# A nanobody against ribosomal protein bS6

The target is small ribosomal subunit protein bS6 from *Blochmanniella floridana*.

Target sequence: MRYYEIVLIIHPDSDNQIDNLVNYYSEIIINSTGKIHRLENWGRRQLAYAIKNLNKAYYLLLNIEISKNILDILDNDFRFNEIILRYLIMRTKNIIVDPSAMVKKKDDNNQEGNNSTVCI

Starting nanobody, numbered sequentially along the chain: QVQLVESGGGLVQPGGSLRLSCAASGFTLSDYFMIWVRQAPGKGPEWIAYILLEYPSFRDDSTKGRFTISRDNAKNTLYLQMTSLKPEDTALYYCARFDFGSQSLDYRGPGTQVTVSS

Folding the sequences together gives this model.
Amino acid sequence: MRYYEIVLIIHPDSDNQIDNLVNYYSEIIINSTGKIHRLENWGRRQLAYAIKNLNKAYYLLLNIEISKNILDILDNDFRFNEIILRYLIMRTKNIIVDPSAMVKKKDDNNQEGNNSTVCI
Amino acid sequence: QVQLVESGGGLVQPGGSLRLSCAASGFTLSDYFMIWVRQAPGKGPEWIAYILLEYPSFRDDSTKGRFTISRDNAKNTLYLQMTSLKPEDTALYYCARFDFGSQSLDYRGPGTQVTVSS
């Protein structure tokens, strides 16, 4: 088992597919005895860099614990997923659970709607 | 023509600080994932950190509390601020550009040597 950080940059018109995409990859990880330590939906944001004809994208951040074999399956699946524009996979030495600063919170009594989620 | 040039390395005592710079030309630095990498003598290259939007990420907790990654878009320059340096931080430090098509680093600089010893 190894720790990875994954960033998925997803087509901006994929509003109704984000939850399904999250569920699909979560099932692959969990069914293979992996763990998801952090999952953040940063929502639709200005692209960090130009992609032809696009000004925005959805961003997903994952910190996971999986075997190398399952990482290779995910890597291949990301490569051929039509709504994933770009992705980055970095192996990390440590478990990361704390929310990133990219998740905007208002206060404790509400969570953002479809554009962001803070995992507990 | 893509070019990356690192500077700011040198010889420093344990507990010391250095600020590394990576000046980019031929492309806009904020348009890419940029990564600091180090290679110690006799070891393979090690990714240290990247910054995406305003999110810094570090491979290892041993550097996260001591190193800070940042960029200055006006100067097209990436920085690595290092504090509390240890002998095990001795390495060649370089910045690299991530290419999403190949899922690998396509350009890197020649690097700047950091040597931590008394």
């Amino acid at each position: 088992m190894r720790y990875y950080e994954i960033v998925l940059i997803i087509h901006p018109d994929s509003d109704n597919q984000i939850d399904n995409l999250v569920n699909y990859y979560s099932e692959i990880i969990i069914n293979s005895t992996g763990k998801i330590h952090r999952l953040e939906n940063w929502g639709r944001r200005q692209l960090a860099y130009a992609i032809k004809n696009l000004n925005k994208a959805y961003y997903l951040l994952l910190n996971i614990e999986i075997s190398k074999n399952i990482l290779d399956i995910l890597d291949n699946d990301f490569r051929f997923n039509e709504i994933i524009l770009r992705y980055l996979i970095m192996r990390t030495k440590n478990i990361i659970v704390d929310p990133s600063a990219m998740v905007k919170k208002k206060d404790d009594n509400n969570q953002e709607g479809n554009n962001s989620t803070v995992c507990i | 023509q893509v070019q990356l040039v690192e500077s700011g390395g040198g010889l420093v005592q344990p507990g010391g600080s250095l600020r590394l710079s990576c000046a980019a030309s031929g492309f806009t630095l904020s348009d890419y994932f940029m990564i600091w990498v180090r290679q110690a003598p006799g070891k393979g290259p090690e990714w240290i950190a990247y910054i995406l939007l305003e999110y810094p990420s570090f491979r290892d907790d041993s550097t996260k509390g001591r190193f800070t990654i940042s960029r200055d878009n006006a100067k097209n320059t990436l920085y690595l601020q290092m504090t509390s340096l240890k002998p095990e931080d001795t390495a060649l430090y370089y910045c690299a550009r991530f290419d999403f098509g190949s899922q690998s680093l396509d350009y890197r600089g020649p690097g700047t040597q950091v040597t931590v010893s008394s």

Every structure here is predicted, and every effect reflects a computed assessment of the interface, not a measurement.

## The CDR loops on the target's strands

Round 1 makes a substitution in each CDR, F33L/Y55I/F98Y, and predicted affinity rises. In a shifted pose, Leu33 only grazes target Leu88, whereas Phe33 lay against Val7, Ile9 and Leu88. Ile55 stays on target Trp42 and Met102 but gives up the tyrosine's hydrogen bonds to Glu5 and Arg38. Tyr98 keeps its ring on target Leu88 and adds a hydrogen bond to the Tyr87 backbone. That gain may offset the losses, though this round cannot separate them. The variant becomes the parent, the design on which further substitutions are made and judged.

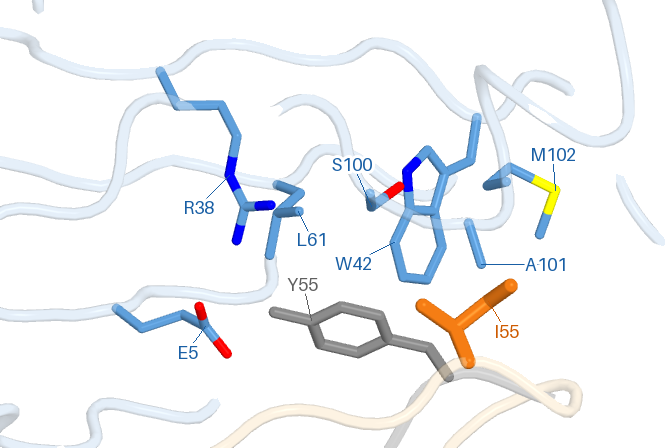
Y55I, with the old side chain gray, the new one orange, and target residues including Glu5, Arg38, Trp42 and Met102 blue. Throughout, dashed lines are the polar contacts of just the one model drawn; the text follows the consensus of the predictions, so the two can differ.

## CDR2 and its neighbours

Round 2 tries F58V in CDR2, and predicted affinity falls sharply. Phe58 only brushes target Thr92 and Ile96, and the variant cannot be placed reliably, so contacts do not explain the loss. The ring may support the nanobody's own structure.

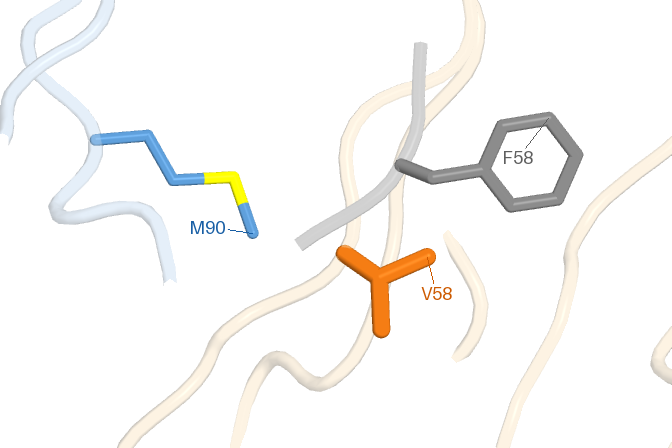
F58V, shown with target Met90.

In round 3, Y50H in CDR2 also brings a large fall in predicted affinity. The parent's Tyr50 hydrogen-bonds to Glu5 on a target strand. Histidine is shorter and may not reach that carboxylate, but there is no trustworthy pose to check.

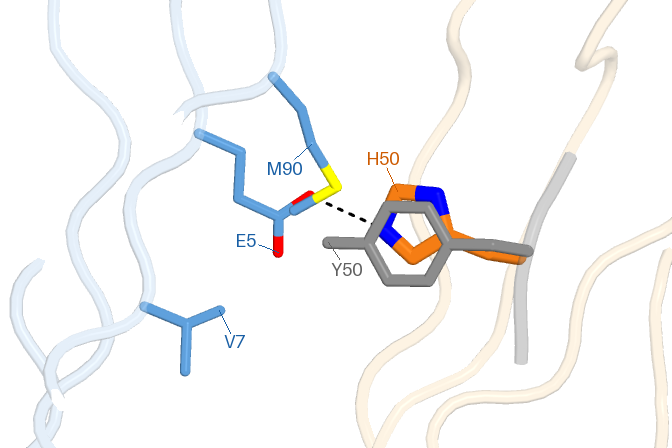
Y50H near target Glu5, Val7 and Met90.

Round 4 combines Y50M/L52V/Q103D across CDR2 and CDR3; predicted affinity falls steeply, and the pose is again uncertain. Methionine cannot reproduce Tyr50's bond to target Glu5, and valine shortens a side chain that rested on target Val7 and Trp42. Aspartate replaces a glutamine that touched target Arg86 and hydrogen-bonded to the Tyr87 backbone. Any of these could be responsible, and the parent stays.

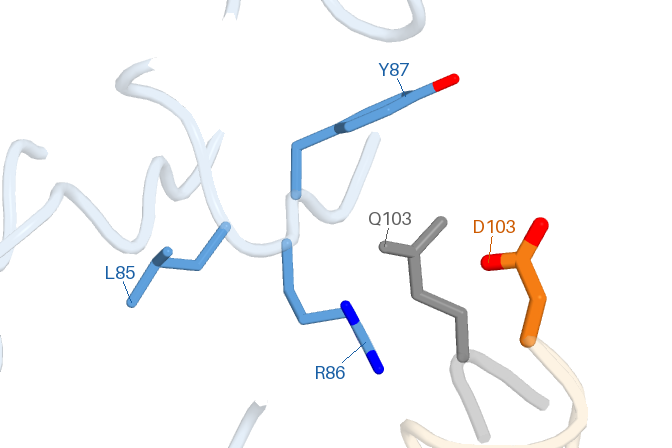
Q103D, with the variant laid onto the parent's pose, beside target Leu85, Arg86 and Tyr87.

## Around target Arg86 and Lys93

Round 5 introduces P56V/G101D, and predicted affinity rises. In CDR2, Pro56 made only glancing contact with target Ala101, and Val56 has no steady partner. In CDR3, Asp101 retains the glycine's backbone hydrogen bond to target Arg86 and adds a salt bridge to it. Placing a carboxylate beside a positive side chain is the likelier explanation, although removing a proline could also help. Both substitutions pass into the new parent.

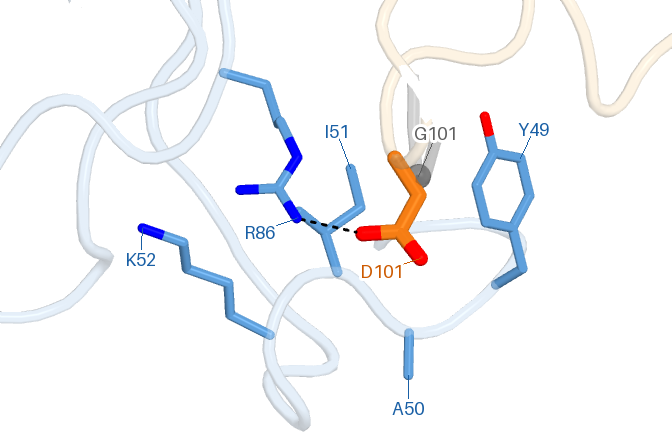
G101D with target Arg86 and the stretch from Tyr49 to Lys52.

With Y32V/R59I in round 6, predicted affinity falls a long way. CDR1 loses the contact between Tyr32 and target Tyr49. In CDR2, Ile59 reaches target Met90 and Thr92 but lacks Arg59's backbone-to-backbone hydrogen bond with target Lys93. The pose shifts, and the binder's framework Trp47 loses target Arg91 and Thr92. Removing a positive charge from beside Lys93 apparently does not repay these losses.

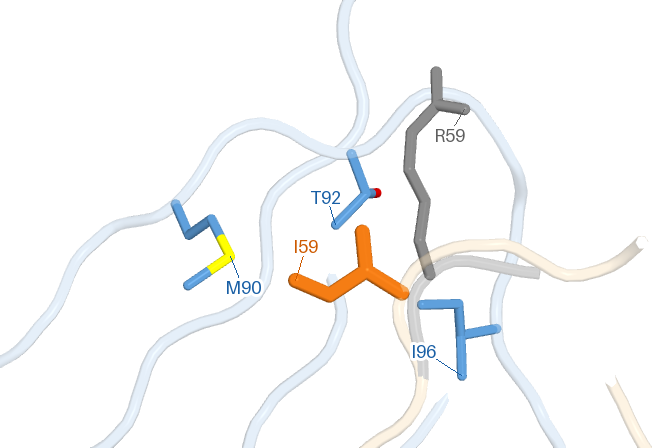
R59I, with the parent laid onto the new pose, near target Met90, Thr92 and Ile96.

## Around target Leu88 and the Tyr49 loop

Round 7 tests Y50F/F100L, and predicted affinity drops sharply. Phe50 lies against target Glu5, Leu88 and Met90 but has no hydroxyl to bond with the glutamate. In CDR3, Phe100 spanned target Val7, Ile9, Arg86 and Leu88, with backbone hydrogen bonds to Tyr49 and Arg86; the smaller leucine retains only the packing against Ile9 and Arg86. Both the missing bonds and the reduced hydrophobic cover may contribute.

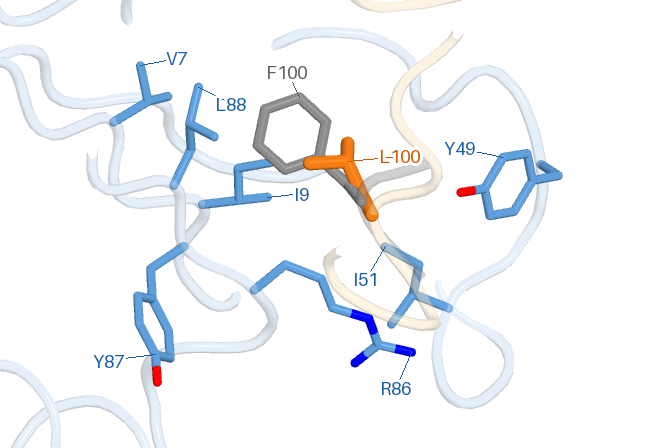
F100L among target Val7, Ile9, Tyr49, Arg86 and Leu88.

Round 8 makes L33Q/D99G, in CDR1 and CDR3. Predicted affinity falls heavily, and no reliable pose emerges. Glutamine puts a polar group where Leu33 skimmed target Leu88. Glycine removes the side chain of Asp99, which hydrogen-bonded to target Tyr49, and may loosen the loop. Neither substitution is kept.

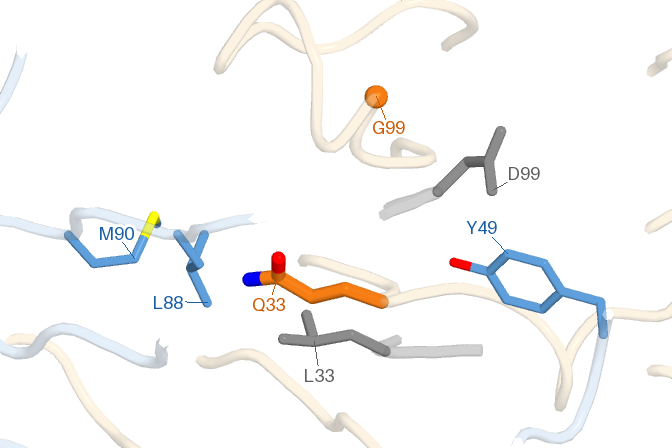
L33Q/D99G with target Tyr49, Leu88 and Met90.

Y98F stands alone in round 9, and the fall in predicted affinity is large. This CDR3 ring still meets target Leu88, but its hydrogen bond to the Tyr87 backbone disappears. Elsewhere, binder Trp47 gains contact with target Leu88 while losing Arg91 and Thr92. Because only a hydroxyl is removed, the comparison isolates that group, which may help set how this parent sits on the target.

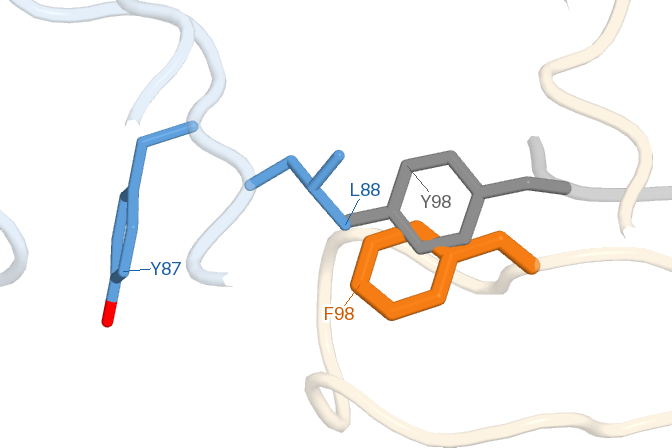
Y98F beside target Tyr87 and Leu88.

Round 10 replaces two tyrosines through Y32D/Y98H, and predicted affinity falls. Asp32 does not hold target Tyr49, while His98 touches target Leu88 without bonding to Tyr87. As the pose shifts, binder Leu52 and Leu53 leave target Trp42. The result fits a preference for tyrosine at either position or both.

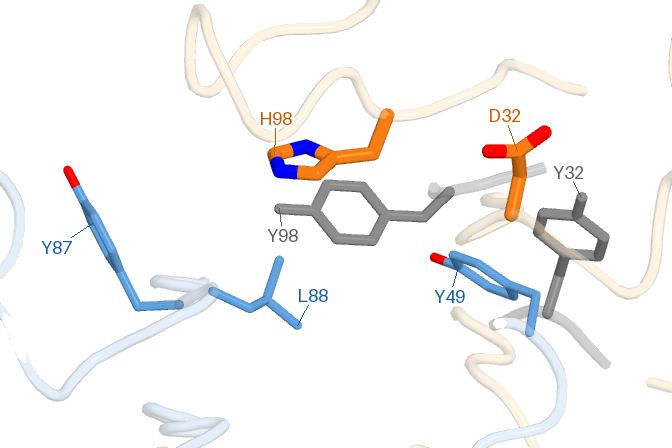
Y32D/Y98H with target Tyr49, Tyr87 and Leu88.

In round 11, Y50M/Q103R sends predicted affinity far below the parent's. Met50 contacts target Met90 in a shifted pose, and the bond to Glu5 is gone. Arg103 forms a salt bridge with target Asp75 and still engages Tyr87, but also approaches the like-charged Arg79. The new salt bridge seems insufficient to cover the accompanying costs.

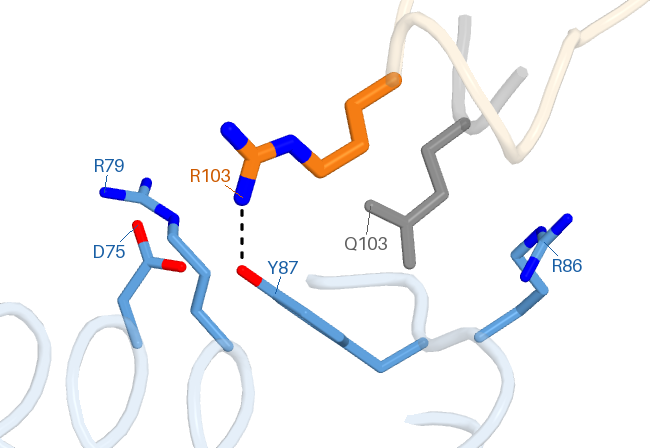
Q103R among target Asp75, Arg79, Arg86 and Tyr87.

Round 12 puts D99W into CDR3, and predicted affinity falls. Tryptophan trades the hydrogen bond to target Tyr49 for packing against it. Nearby, binder Phe100 loses target Val7, and binder Gln103 loses its bond to the target's Tyr87 backbone, suggesting that the bulky ring disturbs the loop. The round 5 design remains the parent.

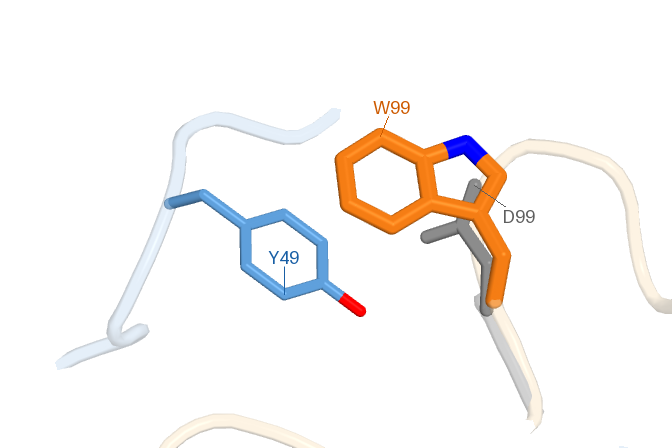
D99W next to target Tyr49.

## The CDR2 tip at target Trp42

Round 13 returns position 55 to its starting residue with I55Y, and predicted affinity rises. Tyrosine keeps the isoleucine's contacts with target Trp42, Ser100 and Met102, extends to Leu61, and hydrogen-bonds to Glu5 and Arg38. A ring with a polar tip appears to suit this mix of hydrophobic and charged groups. Binder Tyr98 loses its bond to target Tyr87, so that bond is not needed in every background. This variant becomes the parent.

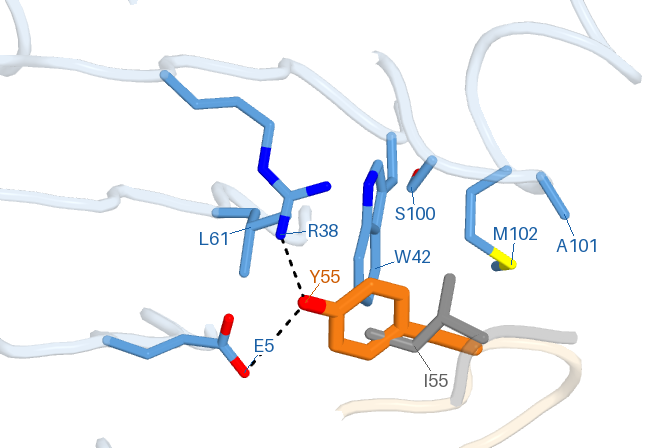
I55Y among target Glu5, Arg38, Trp42, Leu61 and Met102.

For E54D/Y55R in round 14, predicted affinity falls. The pose shifts, with Asp54 forming a salt bridge to target Arg45 and a backbone hydrogen bond to Val103, where Glu54 had little contact. Arg55 pairs with target Glu40 but sits near the positive Arg45 and forfeits the bonds to Glu5 and Arg38. The new charge pairs seem a poor exchange for the tyrosine's fit.

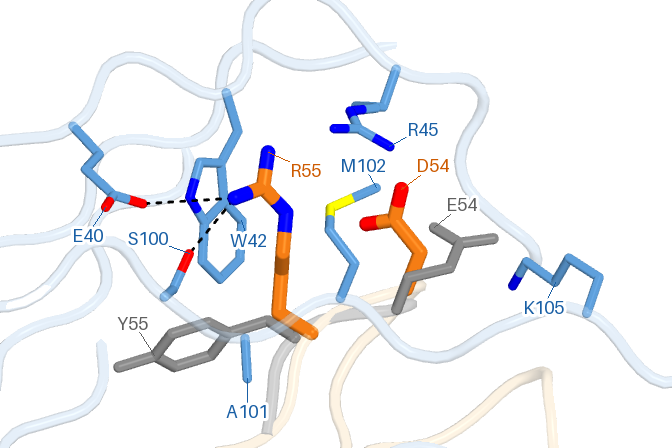
E54D/Y55R, with the parent laid onto the new pose, near target Glu40, Trp42, Arg45 and Met102.

## Target Met90, Trp42 and Arg86

Round 15 adds rings to CDR1 and CDR2 with I35F/R59F, and predicted affinity falls. Both phenylalanines settle against target Met90, which Ile35 scarcely reached, and position 59 keeps its backbone bond to target Lys93. However, binder Trp47 loses its hydrogen bond to the target's Arg91 backbone and its contact with Thr92. Crowding around Met90 may be the cause.

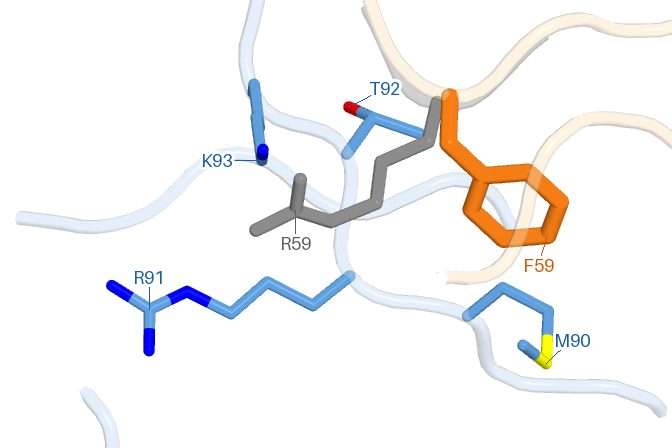
R59F along target Met90, Arg91, Thr92 and Lys93.

Round 16, Y55V/D101E, leaves predicted affinity about level. Val55 retains target Trp42, Ser100 and Met102 but loses the tyrosine's hydrogen bonds. Glu101 preserves the salt bridge to target Arg86 and adds a bond to the Lys52 backbone, while binder Tyr98 regains its bond to target Tyr87. Gains and losses may cancel, and the parent is retained.

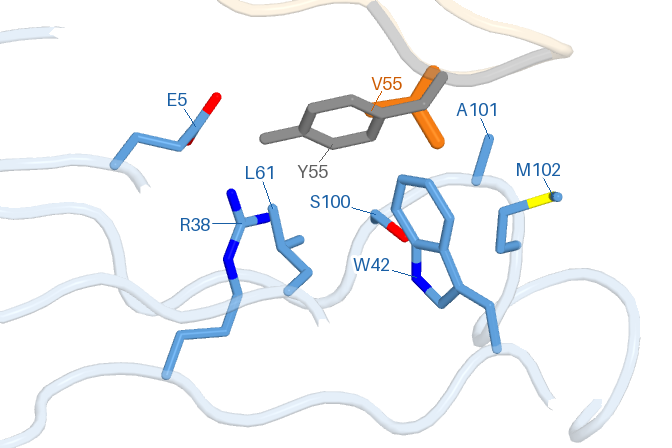
Y55V with target Glu5, Arg38, Trp42, Ser100 and Met102.

## The whole interface

The best-ranked design comes from round 13. It differs from the start by F33L/P56V/F98Y/G101D, and its predicted affinity is far higher, with a confidently modelled interface.

Final sequence: QVQLVESGGGLVQPGGSLRLSCAASGFTLSDYLMIWVRQAPGKGPEWIAYILLEYVSFRDDSTKGRFTISRDNAKNTLYLQMTSLKPEDTALYYCARYDFDSQSLDYRGPGTQVTVSS

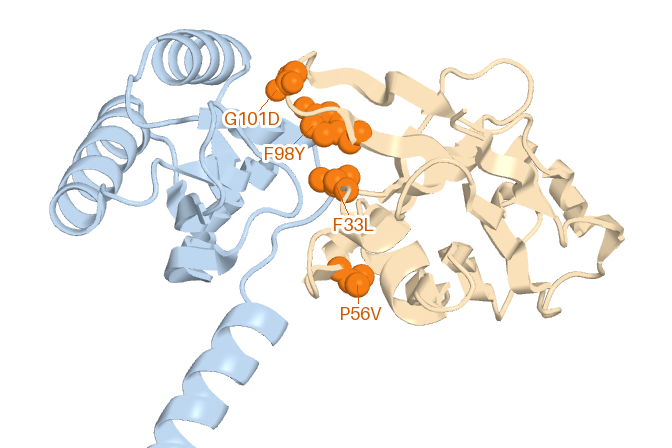
The final complex, target pale blue and binder pale orange, with side chains that differ from the start as orange spheres.

The predictions favor aromatic side chains over the target's strands, several with polar tips. In CDR2, Tyr50 and Tyr55 join Ser57 in bonding to target Glu5, and every variant lacking Tyr50 fares much worse. Tyr55 beats isoleucine directly, although valine is tolerated alongside Glu101. In CDR3, the preference is for Tyr98 on target Leu88, probably with a broad Phe100 over target Ile9 and Leu88 and an acidic residue at 101 facing target Arg86.

Around this core, the predictions favor keeping binder Phe58 and Asp99, along with Tyr32 against target Tyr49, Trp47 against target Met90 to Thr92, and the backbone of residue 59 paired with target Lys93. They disfavor removing the hydroxyl at binder position 98 and probably at 50, adding bulk at 99 or at 35 and 59 together, and gaining salt bridges at the expense of the tyrosine bonds to target Glu5.